Nanobody variants against OsmC

Our target is the osmotically inducible protein OsmC from Bacteroidota.

Target sequence: MTTANTVYTGELRTSSTHVKSGNELITDAPTDNHGKGETFSPTDLVATALGACMLTVMGIWARRESIDLKDTKVETTKVMASNPRRVAEVHIDFQFPESLQMSDEQWAKMKDVALSCPVAKSLHSDLKQVVNFNQ

Starting nanobody: EVQLVESGGGLVQAGGSLRLSCAASGFTSSNGKSYWYRQAPGKQRVVVASIGGFGFKRYSNSVKGRFTISRDNAKNTVYLQMNSLKPEDTAVYYCARVTATGSSGFLHWGQGTQVTVSS

Predicted structure:
């Protein structure tokens, strides 16, 4: 089954339909790349997917451990480079709920799970992943 | 045009303190993620502290507990308070900020300010 159908809708925008769900995702080019900057750019999706993937695999692990990670926050910062224009770094900064109580062993395991998420493993090795768990 | 200007560097004896300032102009938003980097002679430029849009402060292990990053939005200025300075803190210190103009994420850099810690 096709994952998504994407249409260039003009004005440096695309519309992607997730085939199985029918949900829509819109991209726009950033303002310094001739777009309007009104929603996610394609490279913003690359950066955001890393943070989302880390949260998702941590959530899977936490369910098995009967740990509640609800309201965990992530700041994602995309850092671009030139020559060629590319995502050079993605900075991921976690803020866990103050109520979260875990042993040192649980913290170490959860961090390992996050750093090994499928998106992290799929990105180009030259893309620097800078992750701060703020434990 | 966007500009970052560091100040507050200088020569200080070990155990002393310095406060670095990074004045920003030409930015349309004060809430972008800001960093302090340093580069020791012959070494790579590395992050020592950052402050993000949620106000999350991060520090490298080598400076945690001694350095404090802060922000004054009214002055569009980011500070680095450096206490208990050690000779290994000797470096050129750079502030950097990611512009929040739409979806772009290029770092803008200041010129740097020299910090020299004598033993």
């Amino acid at each position: 089954m096709t994952t998504a159908n994407t249409v260039y809708t003009g004005e440096l925008r695309t519309s992607s339909t997730h085939v199985k769900s029918g949900n829509e995702l819109i991209t726009d080019a950033p303002t310094d790349n001739h777009g309007k900057g009104e929603t996610f750019s394609p490279t913003d999706l690359v950066a955001t997917a890393l943070g989302a993937c880390m949260l998702t695999v941590m959530g899977i692990w936490a369910r098995r451990e009967s740990i509640d990670l609800k309201d965990t926050k992530v700041e994602t910062t995309k850092v671009m480079a030139s020559n060629p224009r590319r995502v050079a770094e993605v900075h991921i900064d976690f803020q866990f709920p103050e109520s979260l109580q875990m042993s040192d062993e649980q913290w170490a395991k959860m961090k390992d799970v996050a750093l090994s998420c499928p998106v992290a493993k799929s990105l180009h090795s030259d893309l620097k992943q800078v992750v701060n768990f703020n434990q | 045009e966007v500009q970052l200007v560091e100040s507050g560097g200088g020569l200080v004896q070990a155990g002393g303190s310095l406060r670095l300032s990074c004045a920003a102009s030409g930015f349309t938003s004060s809430n972008g993620k800001s960093y302090w980097y340093r580069q020791a002679p012959g070494k790579q430029r590395v992050v020592v502290a950052s402050i993000g849009g949620f106000g999350f402060k991060r520090y490298s292990n080598s400076v945690k507990g001694r350095f404090t990053i802060s922000r004054d939005n009214a002055k569009n200025t980011v500070y680095l308070q450096m206490n208990s300075l050690k000779p290994e803190d000797t470096a050129v210190y750079y502030c950097a900020r990611v512009t929040a103009t739409g979806s772009s994420g290029f770092l803008h850099w200041g010129q740097g300010t020299q910090v020299t810690v004598s033993s």

Every structure and binding effect we discuss is predicted by computation rather than measured.

We begin with G52L and F56K in the nanobody's CDR2, numbering residues sequentially along each chain. Gly52 only grazes the target's Glu75, while Phe56 rests against its Glu75 and Gln95. The pair comes out behind in the prediction, so the starting design remains the current lead. The variant has no reliable binding pose. Crowding at 52 or loss of the ring at 56 could be responsible.

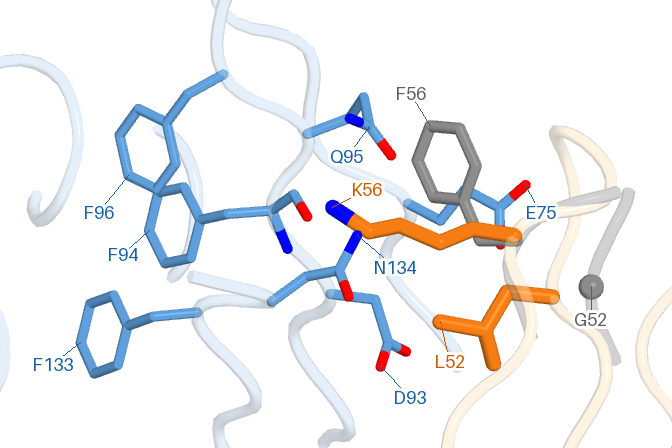
G52L and F56K laid onto the earlier pose near target Glu75 and Gln95, with old side chains gray, new ones orange and target residues blue. Here and below, any dashes link polar atoms that lie close in one sampled model; the text counts only contacts that most of the models share.

Next is S104K in CDR3, where the serine hydrogen-bonds to the target's Asp32. Predicted affinity decreases, and we keep the serine. The model cannot place this variant with confidence, so we have no new contacts to explain why.

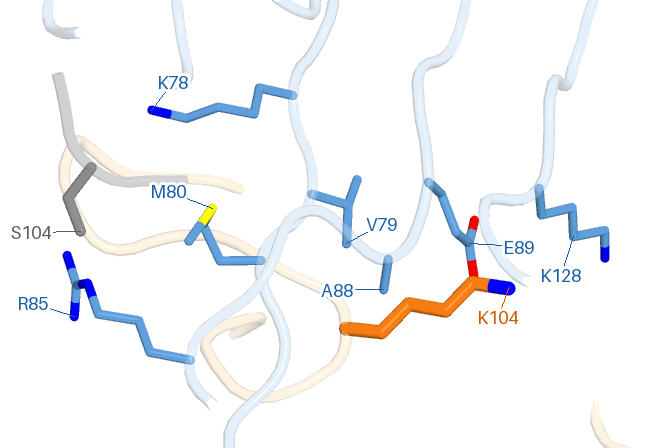
S104K laid onto the earlier pose, with target Lys78, Met80 and Arg85.

F54E changes a CDR2 phenylalanine that lies against the target's Glu75 and hydrogen-bonds to it through the backbone. This variant falls behind in the prediction and is dropped. Its pose is uncertain, but trading an aromatic ring for a negative charge beside a glutamate plausibly costs packing and adds repulsion.

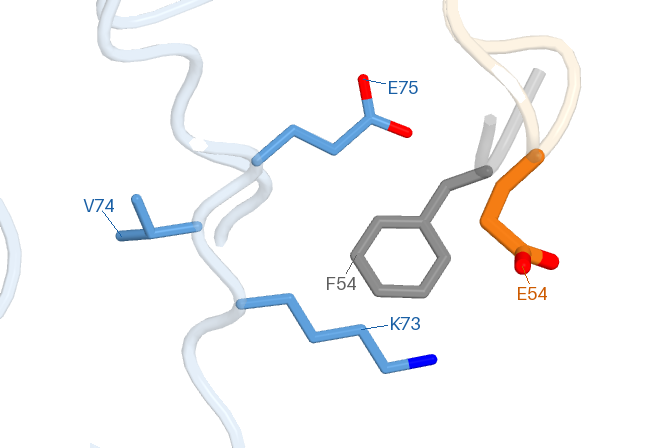
F54E laid onto the earlier pose, beside target Lys73, Val74 and Glu75.

Now consider L107R in CDR3, where the leucine leans on the target's Val79. Predicted affinity increases, and this becomes the current lead. Arg107 keeps the Val79 contact and adds a salt bridge to the target's Glu89. Arginine probably suits the spot because its hydrocarbon stem can cover the valine while its charged tip reaches the acid.

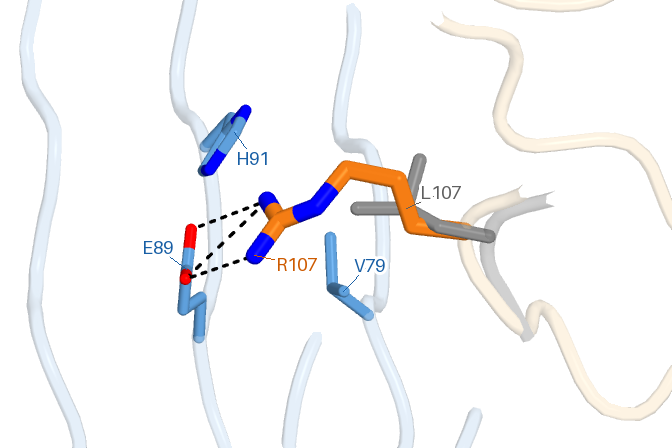
L107R with target Val79, Glu89 and His91.

With Arg107 in place, V98L alters a CDR3 valine that sits against the target's Thr77 and Val79. The variant comes out far behind in the prediction, so valine stays. No dependable pose emerges. Leucine is longer and branches farther from the backbone, which suggests that the fit against this target strand leaves little spare room.

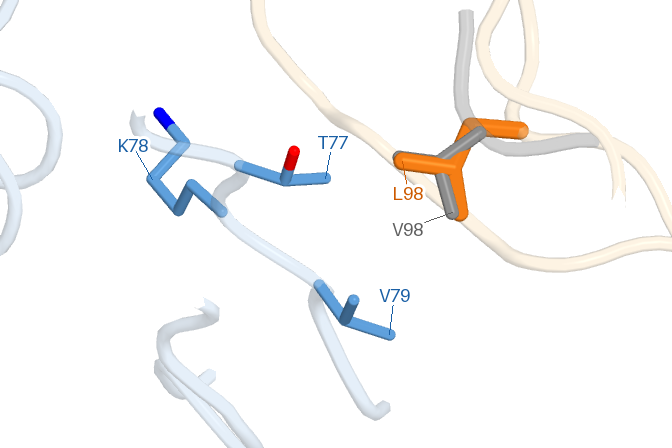
V98L beside target Thr77, Lys78 and Val79.

The next trial combines S104K and G105S in CDR3. In the current lead, Ser104 hydrogen-bonds to the target's Asp32 and Arg85 and, through its backbone, to Lys78. Gly105 pairs backbone to backbone with the target's Met80. Predicted affinity decreases sharply, and neither mutation is kept. The pose is again unreliable. A side chain at 105 may disturb the backbone pairing, but S104K was already unfavorable in the starting design, so we cannot single out G105S.

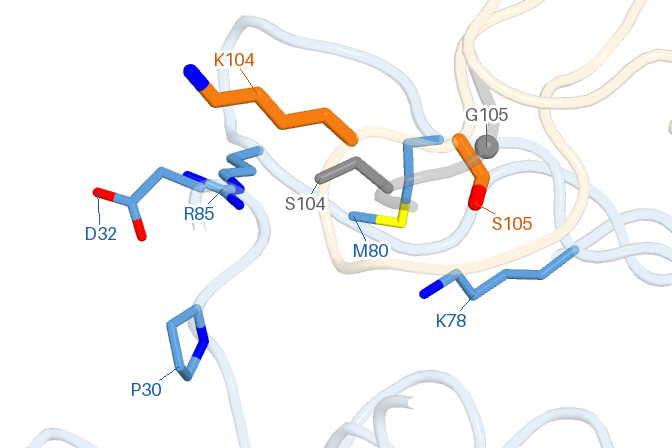
S104K and G105S with target Asp32, Lys78, Met80 and Arg85.

Back in CDR2, we have F56I with R58S. Phe56 contacts the target's Glu75 and Gln95, and Arg58, in the current lead, rests only on its Asn132. The pair comes out far ahead in the prediction, and both mutations carry forward. Ile56 retains the old contacts and adds the target's Phe94. Ser58 still meets Asn132 and hydrogen-bonds to the target's Asp93 and Asn134, while the binder's Gly55 gains a backbone hydrogen bond to Glu75. The new combination may seat CDR2 better against the target's strands, though we cannot divide the credit.

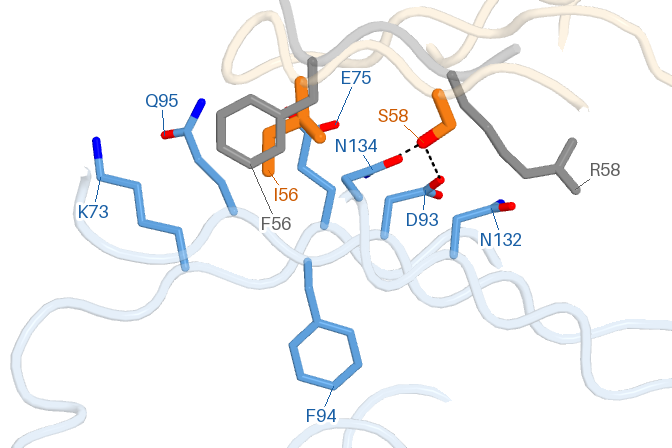
F56I and R58S with target Glu75, Asp93, Phe94, Gln95, Asn132 and Asn134.

I56L and S58I then replace that isoleucine, packed on the target's strands, and that hydrogen-bonding serine. Predicted affinity decreases, leaving the current lead in place. Leu56 touches the target's Glu75, Asp93 and Gln95, and Ile58 meets its Asp93, Asn132 and Asn134 without hydrogen bonds. The binder's Gly53 and Phe54 lose their backbone bonds to Glu75, and Phe54 its packing there, so the cost may come from a shift of the whole loop.

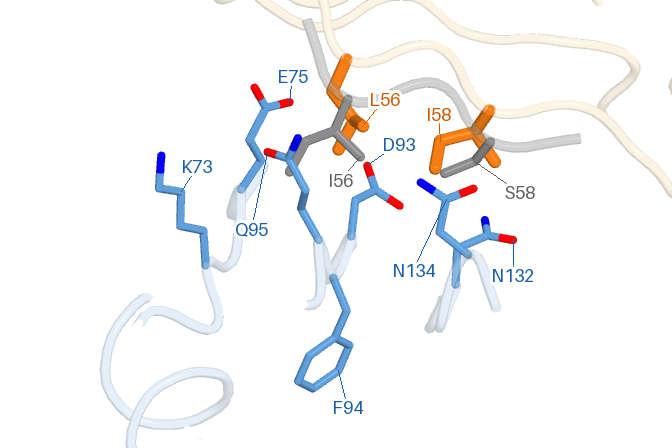
I56L and S58I with target Glu75, Asp93, Gln95, Asn132 and Asn134.

S58N changes only the serine, which bonds to the target's Asp93 and Asn134 and rests on Asn132. In the prediction it comes out behind, and we set it aside. Asn58 makes the same contacts, but the binder's Ile56 loses touch with the target's Phe94. That hints at a small displacement, although the contacts offer no firm explanation.

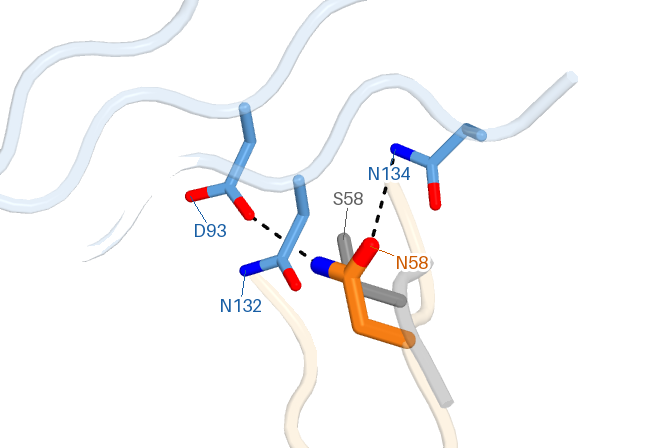
S58N with target Asp93, Asn132 and Asn134.

Now take K33G together with S103R. Lys33, in CDR1, lies on the target's Thr77 and forms a salt bridge with its Asp93. Ser103, in CDR3, just brushes the target loop of Pro30, Thr31 and Asp32. There is a large decrease in predicted affinity, and both mutations are discarded. Neither new residue holds a lasting contact. The binder's Ser104 loses its bonds to target Asp32 and Arg85, and its Ile56 leaves target Phe94 while gaining a backbone bond to Glu75. The missing salt bridge is a likely contributor, but Arg103 may also unsettle CDR3.

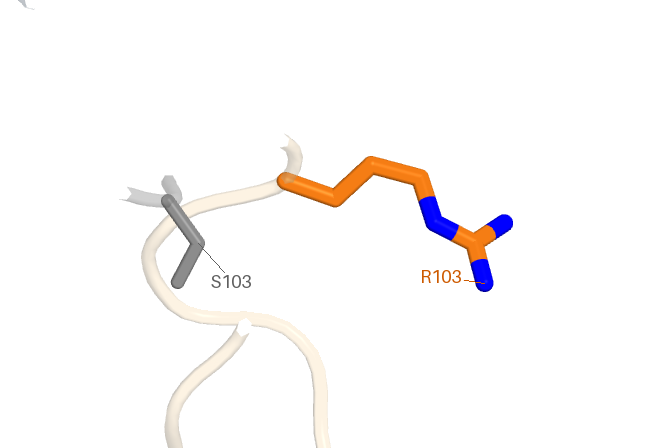
S103R with the old binder laid onto the new pose and no target residue near enough to draw.

F54W changes the CDR2 ring that now lies against the target's Lys73 and Glu75, with a backbone bond to the latter. Tryptophan comes out ahead in the prediction and joins the current lead. Its partners are unchanged, so the contacts alone do not explain the gain. A broader ring may cover those long side chains more fully, which would also fit the poorer result with glutamate here.

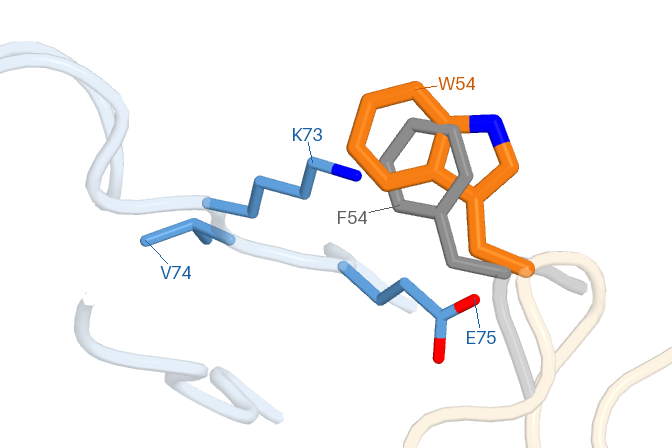
F54W beside target Lys73, Val74 and Glu75.

On that background, S58F replaces the serine bonded to the target's Asp93 and Asn134. Predicted affinity is about the same, and serine stays. Phe58 simply rests on the target's Asn132. Perhaps ring packing offsets the lost bonds; neither small size nor hydrogen bonding alone accounts for the results at this position.

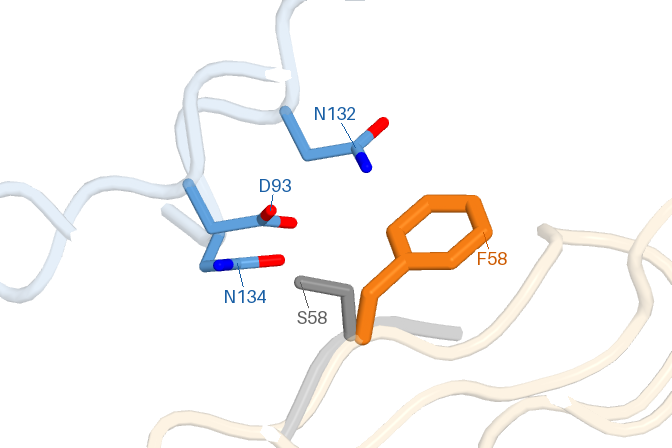
S58F with target Asp93, Asn132 and Asn134.

S103L takes us to the CDR3 serine that skims the target's Pro30, Thr31 and Asp32. The variant comes out roughly level in the prediction and is not adopted. Leu103 does settle against Asp32, but a hydrocarbon side chain probably gains little from a charged partner.

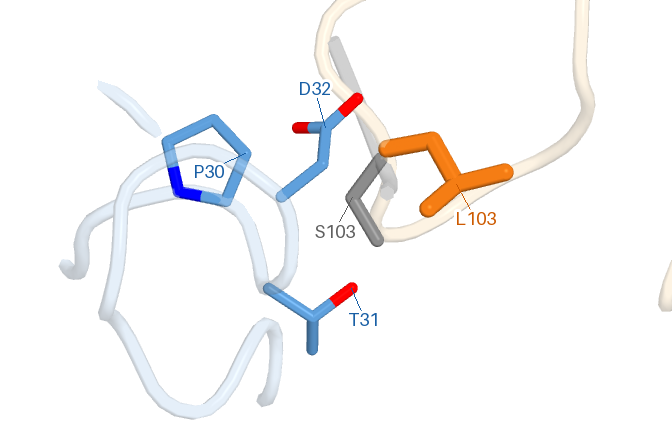
S103L beside target Pro30, Thr31 and Asp32.

Next door, S104R replaces the serine that hydrogen-bonds to the target's Asp32 and Arg85. Predicted affinity hardly moves, so the current lead stands. Arg104 makes only glancing contact with the target's Pro30, Met80 and Arg85, and the binder's Gly102 loses its backbone pairing with target Thr31. These contacts do not tell us why arginine is tolerated when lysine, in an earlier background, was not.

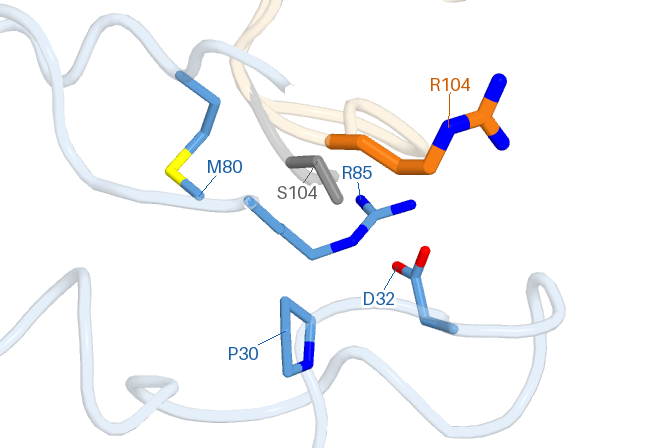
S104R with target Pro30, Asp32, Met80 and Arg85.

S103V puts a branched side chain in place of the serine lightly touching the target's Pro30 to Asp32 loop. The prediction is essentially a tie, and we retain serine. Val103 only grazes Pro30, and the binder's Gly102 again loses its pairing with target Thr31. As with leucine, this suggests that the side chain at 103 contributes little.

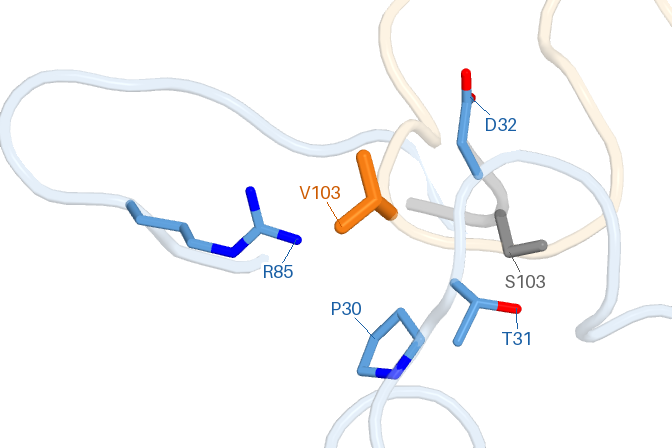
S103V with the old binder laid onto the new pose, near target Pro30, Thr31, Asp32 and Arg85.

The best design of the series carries F54W, F56I, R58S and L107R. It comes out far ahead of the start in the prediction, with a confidently modelled interface.

Final nanobody: EVQLVESGGGLVQAGGSLRLSCAASGFTSSNGKSYWYRQAPGKQRVVVASIGGWGIKSYSNSVKGRFTISRDNAKNTVYLQMNSLKPEDTAVYYCARVTATGSSGFRHWGQGTQVTVSS

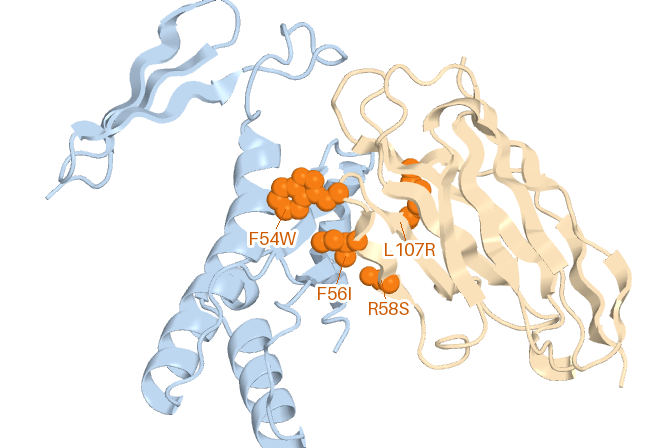
The final complex, with the target pale blue, the binder pale orange and side chains that differ from the start as orange spheres.

So what does OsmC want from a binder? The predictions favor a CDR2 whose backbone at 53 to 55 hydrogen-bonds to the target's Glu75, with a large aromatic at 54. They favor Ile56 and Ser58 as a pair, packing and bonding around the target's Asp93, although phenylalanine does about as well at 58. In CDR3, they favor a compact valine at 98 against target Thr77, and an arginine at 107 spanning target Val79 and Glu89.

The favored design also keeps Lys33 paired with target Asp93 and Gly105 with target Met80, though neither was changed alone. Its Tyr35 on target His91 and Phe106 on target Met80 and Ala81 were never varied. Serine is sufficient at 103 and 104.

On the binder, the predictions argue against glutamate at 54, asparagine at 58, leucine at 98 and lysine at 104. They also disfavor the combinations of G52L with F56K, I56L with S58I, S104K with G105S, and K33G with S103R.